The target is an SRPBCC domain-containing protein from Xylaria, possibly a single domain of it.

Target sequence: MVSASATIEIARSPAQVRHVFIDFARFHEWCQGPVKAVQTLAPEGRIDIGDKVKVAFGGGISVTAEITENSPAEFRWRASLPGLLKAEHSFQFEESKVTPGSTTFVNSESFTGFLSLLSSGSHDGSSPGFEKFNQSLKQRAERLEES

Starting minibinder sequence: DTSDMTMVFRMRFTDRDGRDRQVLLFARHEPDGTVTAVFEAPDGRRTARLTEKQFQQLLAILAWQE

Modelled complex:
């Protein structure tokens, strides 16, 4: 199993950051990186564990992912390409240990299936797609008025 | 074997023994419109024949790492 992650400090509470993240109808307004939009597929925009989302990458390419976690601290989905790989993508909204009241946001992904034949390890070096996403979430969340 | 293919993805990582390793994905578009994809990793090599749509979905999932 191989995994990668990127972390950013966001000057808003975990609940506020999570609220921005899960508002998928507005995702396209701020999201930077390889994902262009997230579309809820369940009735009334439900996002419970087991529900599915369509993750759009541009150029007409999308992947259906299954929600595997939706808690105050973590949102997670799993994309599968049968016979190739499974990718579990986790978005964590942790209380910052650096700045009380702020969020340490952790964006991480792990691969299994085809890539599970790899030695265990962590991604060494930059994850530019994660960093672009994290920075755009930070900018969006910090521009909103606190309530 | 992969000399006539294009490297389309690379991920570098440190294994549990502290060694620098990498995963490579090579691809070649075939005359019939499909894609031959080869993953090379320390633990082995895997080959798959993909439709163009499957290939693009694979690249999209991996794009987060680049």
């Amino acid at each position: 199993m191989v995994s990668a992650s990127a972390t950013i400090e966001i000057a808003r509470s975990p609940a506020q950051v999570r609220h921005v993240f899960i508002d998928f109808a507005r995702f396209h307004e701020w999201c930077q990186g390889p994902v262009k939009a997230v579309q809820t597929l369940a009735p009334e925009g439900r996002i419970d564990i087991g529900d599915k989302v369509k993750v759009a990458f541009g150029g007409g390419i999308s992947v259906t992912a299954e929600i595997t976690e939706n808690s105050p601290a973590e949102f997670r989905w799993r994309a599968s390409l049968p016979g190739l790989l499974k990718a579990e993508h986790s978005f964590q909204f942790e209380e910052s240990k650096v700045t009380p009241g702020s969020t340490t946001f952790v964006n991480s992904e792990s691969f299994t299936g085809f890539l599970s034949l790899l030695s265990s390890g962590s991604h060494d070096g930059s994850s530019p797609g994660f960093e672009k996403f994290n920075q755009s979430l930070k900018q969006r969340a910090e521009r909103l008025e606190e309530s | 074997d992969t000399s006539d293919m294009t490297m389309v993805f690379r991920m570098r990582f440190t294994d549990r023994d502290g060694r620098d390793r990498q995963v490579l994905l090579f691809a070649r578009h075939e005359p019939d419109g499909t894609v031959t994809a080869v993953f090379e990793a320390p633990d082995g090599r895997r080959t798959a024949r993909l439709t163009e749509k499957q290939f693009q979905q694979l690249l999209a999932i991996l794009a987060w790492q680049e």

Every structure and binding outcome described here comes from computation, not measurement.

## Variant 1: Arg46Tyr

In which direction does Arg46Tyr, in the binder's fourth strand, shift affinity?

Prediction: Downward; affinity likely drops.

Arginine rests against target Phe114 and Leu117. Tyrosine keeps these contacts, reaches Leu118 and hydrogen-bonds to the Leu117 backbone. Elsewhere, however, binder Thr14 and Gln57 lose their backbone partners, target Ser122 and Ser62, which may outweigh the local gain. The starting design remains the template, the best design so far.

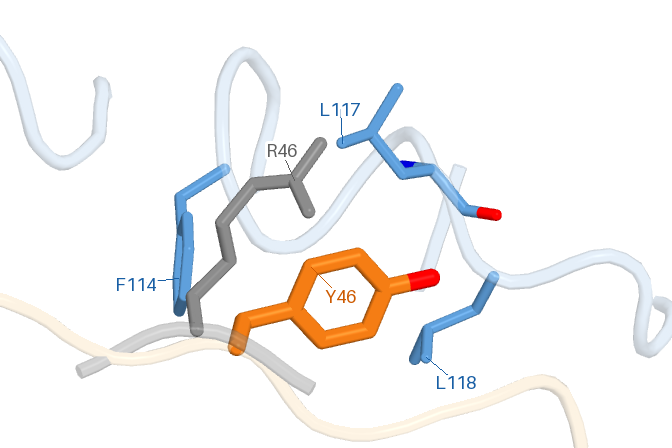
Arg46Tyr beside target Phe114, Leu117 and Leu118, with the old side chain gray, the new one orange and target residues blue. Here and below, any dashes link polar atoms that lie close in one sampled model; only those that persist from model to model count as bonds in the text.

## Variant 2: Phe13Leu and Glu66Gln

How do Phe13Leu and Glu66Gln rate as a modification to the binder?

Prediction: Harmful to binding, most likely.

In the first strand, Phe13 lies against target Gly121, whereas leucine only grazes Leu118. The binder's last residue, 66, makes little contact in either form. The binder shifts on the target, and its Thr14 and Leu50 lose their hold on target Ser122 and Leu84. Neither replacement can be blamed alone, and neither is kept.

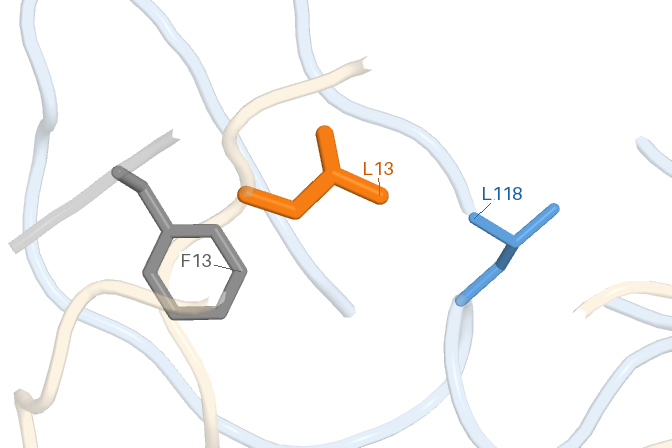
Phe13Leu near target Leu118, with the old binder laid onto the new pose.

## Variant 3: Gln65Tyr

Suppose Gln65Tyr is introduced at the end of the binder's helix. What happens to binding?

Prediction: It likely improves a great deal.

Glutamine only brushes the surrounding target residues. Tyrosine settles against Ala4, Phe111, Leu118 and Phe130 and hydrogen-bonds to Ser3 and Glu109. The site seems to suit a ring that fills its hydrophobic space while offering a hydroxyl to its polar groups. This variant becomes the template.

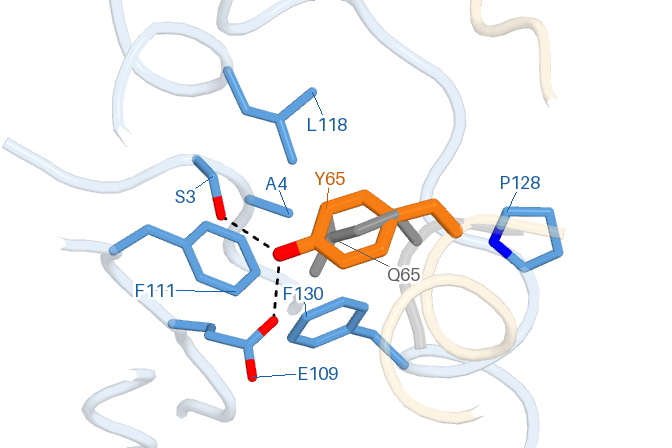
Gln65Tyr among target Ser3, Ala4, Glu109, Phe111, Leu118, Pro128 and Phe130.

## Variant 4: Thr14Ile

Does Thr14Ile, in the first strand, affect how the binder binds?

Prediction: It doesn't appear to.

Threonine now only skims the target loop from Ser122 to Asp124, and isoleucine skims His123. A more hydrophobic side chain probably has little to bury here. The template keeps threonine.

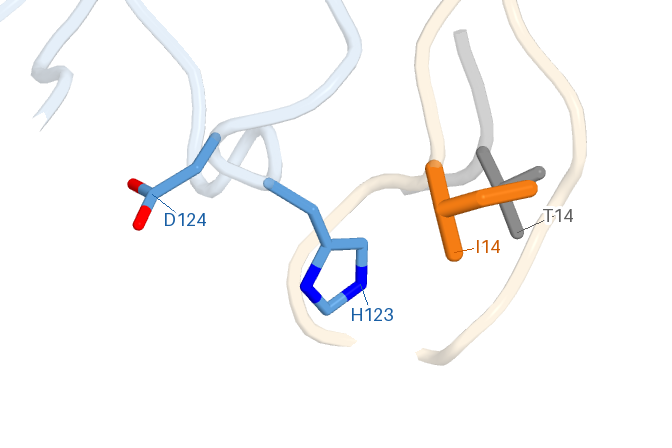
Thr14Ile near target His123 and Asp124.

## Variant 5: Asp43Pro and Tyr65Arg

Is the variant with Asp43Pro and Tyr65Arg a gain or a loss for binding?

Prediction: Seemingly a loss.

Asp43, in a binder loop, has only a faint hold on the target, and proline has no lasting one. Arg65 still meets target Ala4 and Phe130 and hydrogen-bonds to His123 and Gly129, but gives up tyrosine's bonds to Ser3 and Glu109 and its packing on Phe111 and Leu118. The binder also shifts. Losing tyrosine is the likelier cause, though proline may contribute. The template stands.

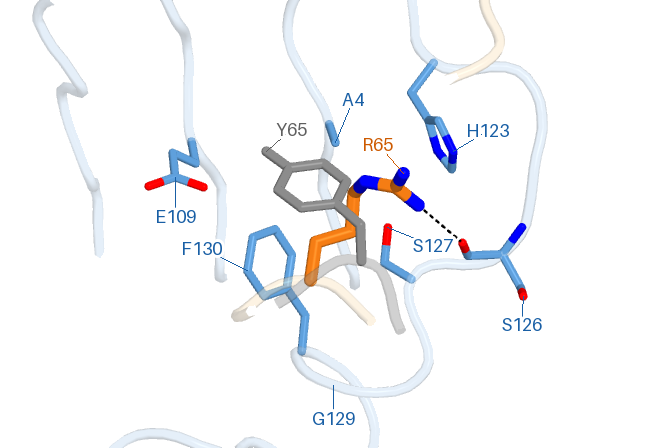
Tyr65Arg with target Ala4, Glu109, His123, Gly129 and Phe130.

## Variant 6: Met11Arg and Phe13Asn

Which way do Met11Arg and Phe13Asn, both in the first strand, move affinity?

Prediction: Upward; affinity likely rises.

Methionine leans on target Leu118, while arginine hydrogen-bonds to the backbones of Ser3 and Leu118. Its long side chain, tipped with hydrogen-bond donors, is well suited to reaching backbone carbonyls. Asn13 makes only glancing contact with target Ser122, where phenylalanine rested. The new bonds may explain the gain, but the replacements are not tested separately. Both enter the template.

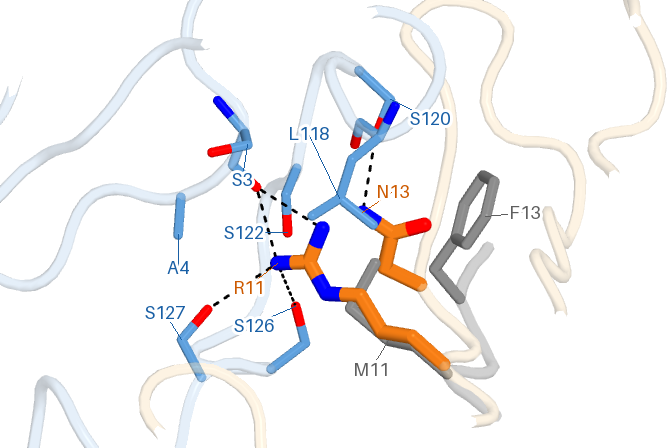
Met11Arg and Phe13Asn near target Ser3, Leu118 and Ser122.

## Variant 7: Leu25Val and Ala48Ser

How should Leu25Val and Ala48Ser be rated for binding?

Prediction: Harmful, most likely.

From the second and fourth strands, Leu25 and Ala48 both press on target Phe114. Neither the shorter valine nor the polar serine does so, and binder Phe39 also loses that ring. Loosening the hydrophobic cover around Phe114 plausibly accounts for the loss. The pair is dropped.

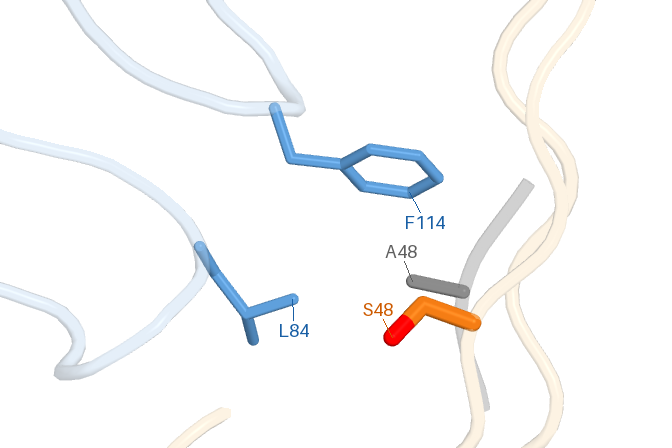
Ala48Ser with target Leu84 and Phe114.

## Variant 8: Asp43Lys and Tyr65Arg

What happens to binding if the template takes Asp43Lys and Tyr65Arg?

Prediction: It probably weakens sharply.

Loop position 43 just grazes target Leu117 with either charge. Arg65 hydrogen-bonds to target Ser3 and forms a salt bridge with Glu109, but no longer packs on Phe111. Binder Arg11 and Trp64 also lose their bonds to target Ser3 and Gly129. A salt bridge may be a poor trade for a fitted ring, although lysine's share in the result is unknown. The template is unchanged.

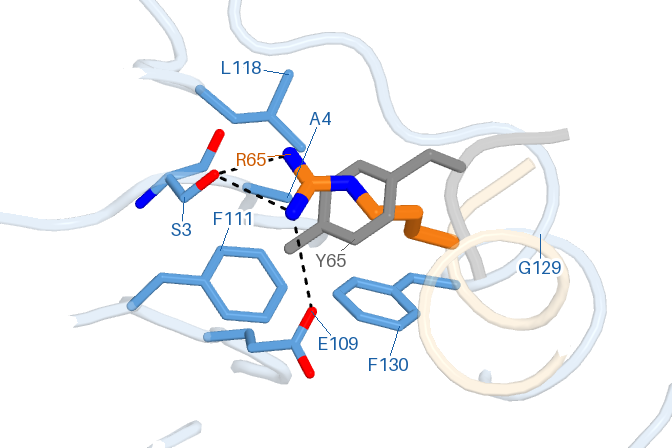
Tyr65Arg among target Ser3, Ala4, Glu109, Phe111, Leu118, Gly129 and Phe130.

## Variant 9: Arg16Trp and Trp64Leu

Do Arg16Trp and Trp64Leu affect binding?

Prediction: They seem to: binding weakens greatly.

Position 16, in a binder loop, stays at the fringe of the interface. On the helix, Trp64 nestles among target Pro34, Val35, His89, Gly129, Phe130 and Phe133. Of these, leucine packs only against Pro34 and Phe130, and neighboring binder Tyr65 loses some of its own contacts. Leucine is probably too small for this pocket, though it is not tested alone. Neither replacement is kept.

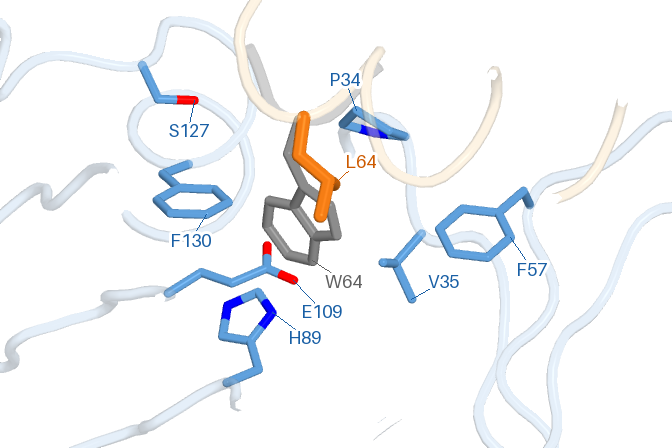
Trp64Leu with target Pro34, Val35, His89, Ser127 and Phe130.

## Variant 10: Arg16Ile

Is Arg16Ile a gain or a loss for binding?

Prediction: Seemingly neither; a wash.

Arginine brushes target Met1 and Gly121, and isoleucine brushes Gly121 and Ser122. This loop position evidently needs no positive charge, which points further toward Trp64Leu as the source of the previous loss. The template keeps arginine.

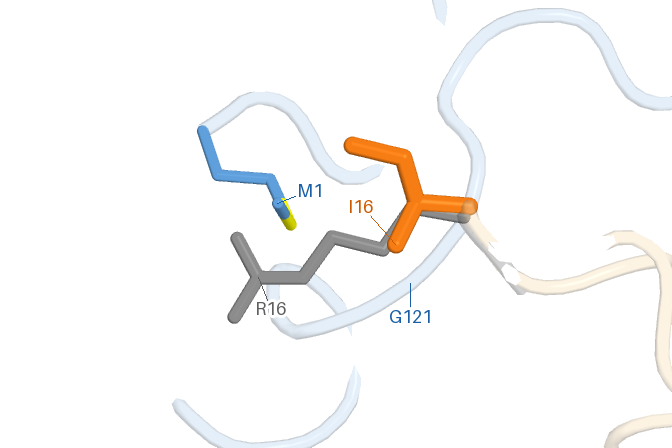
Arg16Ile near target Met1 and Gly121.

## Variant 11: Leu50Asp and Gln56Tyr

In which direction do Leu50Asp and Gln56Tyr shift affinity?

Prediction: Downward; affinity likely drops.

Leu50, in the fourth strand, sits against target Leu84, which aspartate hardly reaches. Helix position 56 rests on target Ile61 as either glutamine or tyrosine. Trading a hydrophobic contact for a charge at position 50 is the more plausible cause. The template stays as it is.

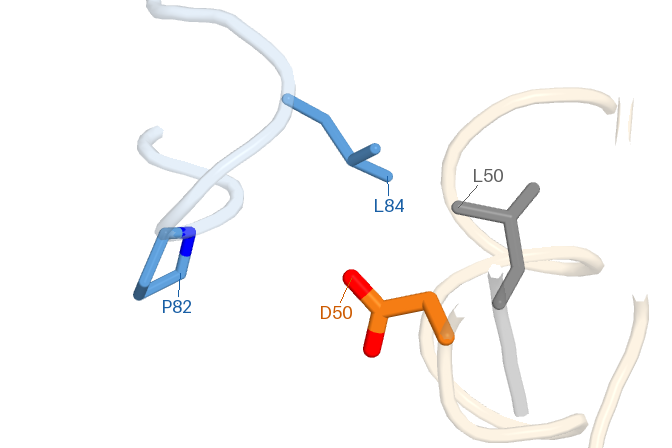
Leu50Asp beside target Pro82 and Leu84.

## Variant 12: Ala60Glu and Glu66Tyr

How does the combination of Ala60Glu and Glu66Tyr rate for binding?

Prediction: Very harmful, most likely.

In the template, Ala60 on the helix lies against target Phe57, while terminal Glu66 skims Pro128 and Gly129. The variant yields no reliable bound structure, so its contacts cannot be read. A larger, charged side chain may fit poorly against Phe57, but that is an inference from the template. Both replacements are discarded.

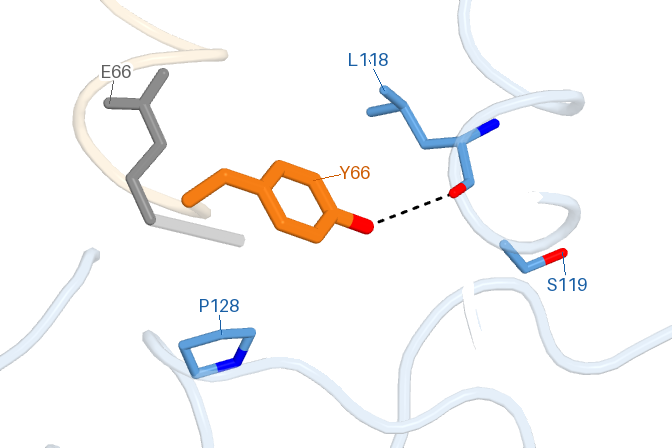
Glu66Tyr with target Leu118, Ser119 and Pro128.

## Variant 13: Ile61Met and Glu66Trp

Suppose Ile61Met and Glu66Trp are introduced. What becomes of binding?

Prediction: Probably little change at all.

On the binder's helix, Ile61 contacts target Leu81 and Phe111. Methionine keeps Leu81 and trades Phe111 for Phe57, Val63 and Leu85, so this hydrophobic patch seems able to accept different shapes. Trp66 remains as peripheral as glutamate, suggesting that bulk at position 66 does not explain the previous result. The template is retained.

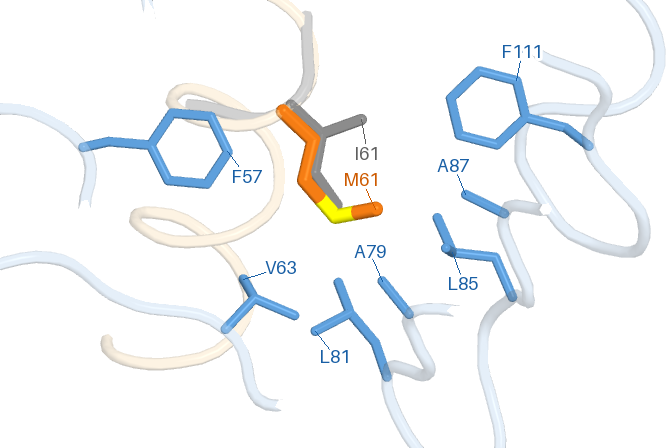
Ile61Met among target Phe57, Val63, Leu81, Leu85 and Phe111.

## Variant 14: Gln56His

Does Gln56His change how the binder binds?

Prediction: It doesn't appear to.

Histidine lies on target Ile61 just as glutamine does. This helix position seems to tolerate a ring, which supports suspecting aspartate in the Leu50Asp and Gln56Tyr variant. Glutamine stays in the template.

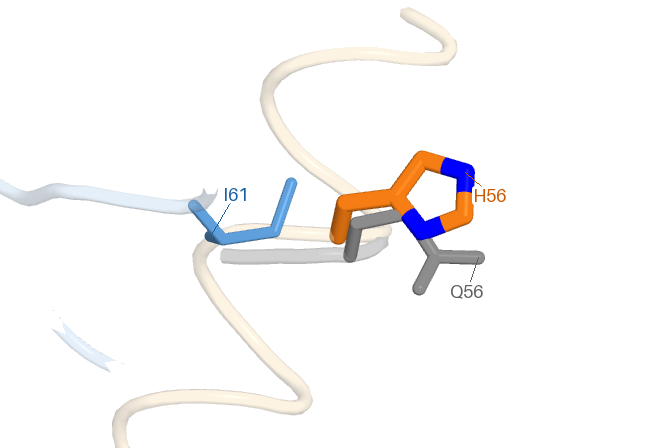
Gln56His beside target Ile61.

## Variant 15: Asn13Glu and Phe39Trp

Do Asn13Glu and Phe39Trp amount to a gain or a loss for binding?

Prediction: Seemingly a loss.

Position 13 makes only slight contact before and after. In the third strand, tryptophan meets the same target residues as phenylalanine: Phe114, Leu115, Leu117 and Leu118. The contacts do not explain the loss, which could stem from the larger ring or the new charge. Neither is carried forward.

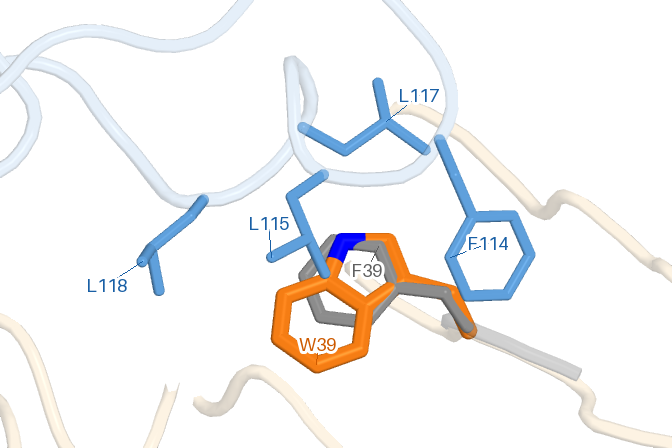
Phe39Trp against target Phe114, Leu115, Leu117 and Leu118.

## Variant 16: Val23Leu and Leu58Asp

Which way do Val23Leu and Leu58Asp push affinity?

Prediction: Downward; affinity likely drops steeply.

Val23, in the second strand, only brushes target Leu117 and Leu118, whereas Leu58 on the helix packs against Phe114 and Leu115. No dependable placement of the variant emerges. Burying a carboxylate among hydrophobic side chains is costly, so aspartate is the stronger suspect, though it is not isolated. The template holds.

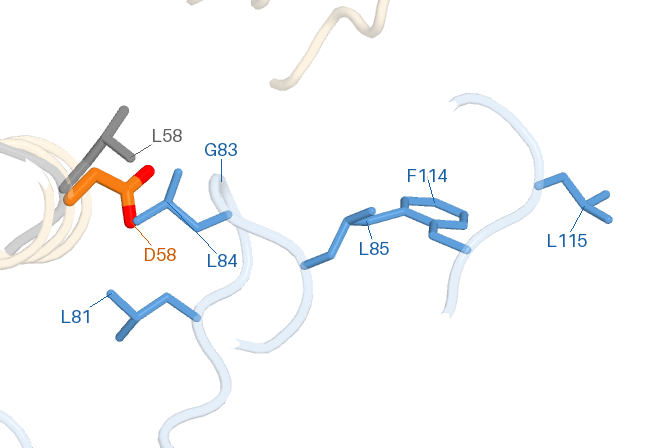
Leu58Asp with target Leu81, Leu84, Leu85, Phe114 and Leu115.

## Variant 17: Ile61Val

How does Ile61Val rate as a modification to binding?

Prediction: Neutral, most likely.

The shorter valine keeps its contact with target Phe111 but lets go of Leu81. Together with the methionine variant, this suggests that the exact shape of a hydrophobic side chain matters little at this helix position. The template keeps isoleucine.

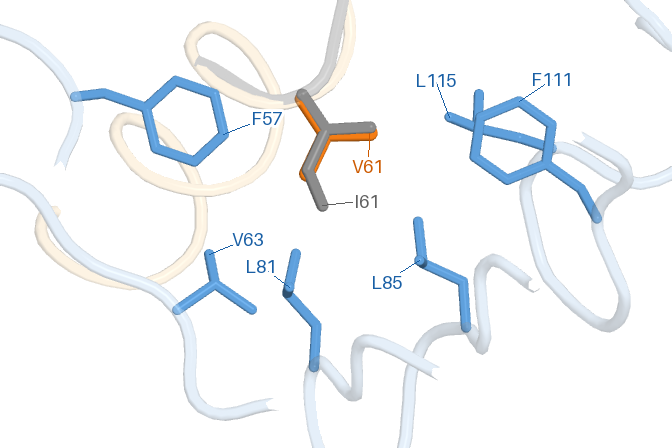
Ile61Val among target Phe57, Val63, Leu81, Leu85, Phe111 and Leu115.

## Variant 18: Asp15Glu

What happens to binding with Asp15Glu in the first strand?

Prediction: Probably little change at all.

Aspartate grazes target Gly121, and glutamate extends that light touch to Ser120 and Ser122. The charge is the same and no firm contact forms, which fits the outcome. The replacement is not kept.

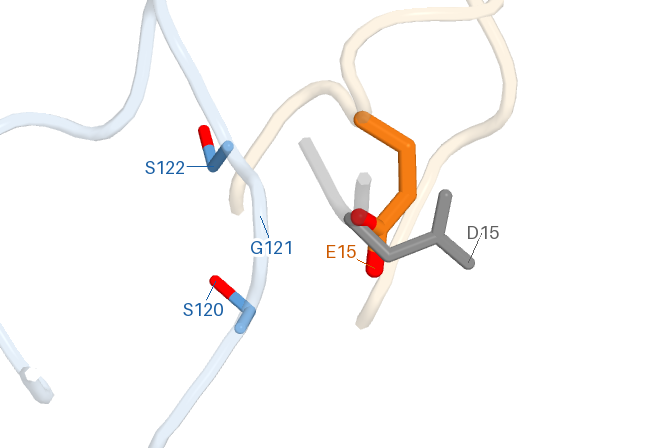
Asp15Glu near target Ser120, Gly121 and Ser122.

## What the predictions favor

The best design is variant 6, which carries Met11Arg, Phe13Asn and Gln65Tyr. It is predicted to bind far better than the starting design, with a confidently modelled interface.

Final sequence: DTSDMTMVFRRRNTDRDGRDRQVLLFARHEPDGTVTAVFEAPDGRRTARLTEKQFQQLLAILAWYE

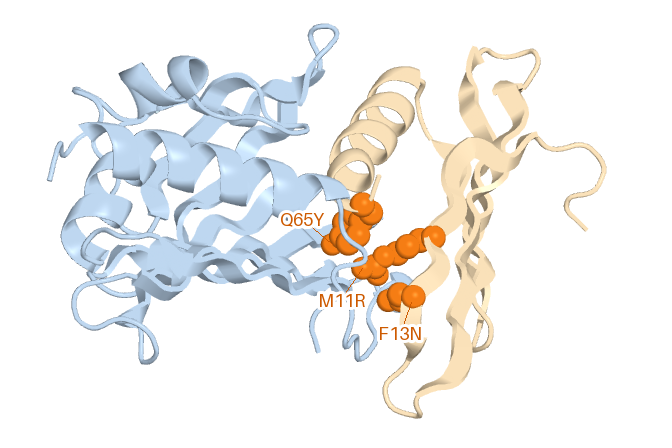
The whole final complex, with the target pale blue, the binder pale orange and side chains that differ from the start shown as orange spheres.

The predictions favor neighboring aromatic residues at the end of the binder's helix. Trp64 fills the pocket lined by target Pro34, Val35, His89, Phe130 and Phe133. Tyr65, the clearest single gain, combines packing on target Phe111, Leu118 and Phe130 with hydrogen bonds to Ser3 and Glu109.

Around target Phe114, Leu115 and Leu117, they favor the hydrophobic cover supplied by binder Leu25, Phe39, Ala48 and Leu58, with Leu50 against target Leu84 and a small Ala60 against target Phe57. Most of these preferences are inferred from paired replacements. At the edges, arginine suits binder position 46 better than tyrosine, and Arg11, introduced with Asn13, reaches the target backbone. Binder positions 14, 15, 16 and 56 tolerate the single replacements tried, and position 61 accepts several hydrophobic shapes.

The changes to avoid, by these predictions, are shrinking Trp64, exchanging Tyr65 for arginine, thinning the cover over target Phe114, and placing acidic side chains at binder positions 50, 58 or 60, where they would face hydrophobic target surface.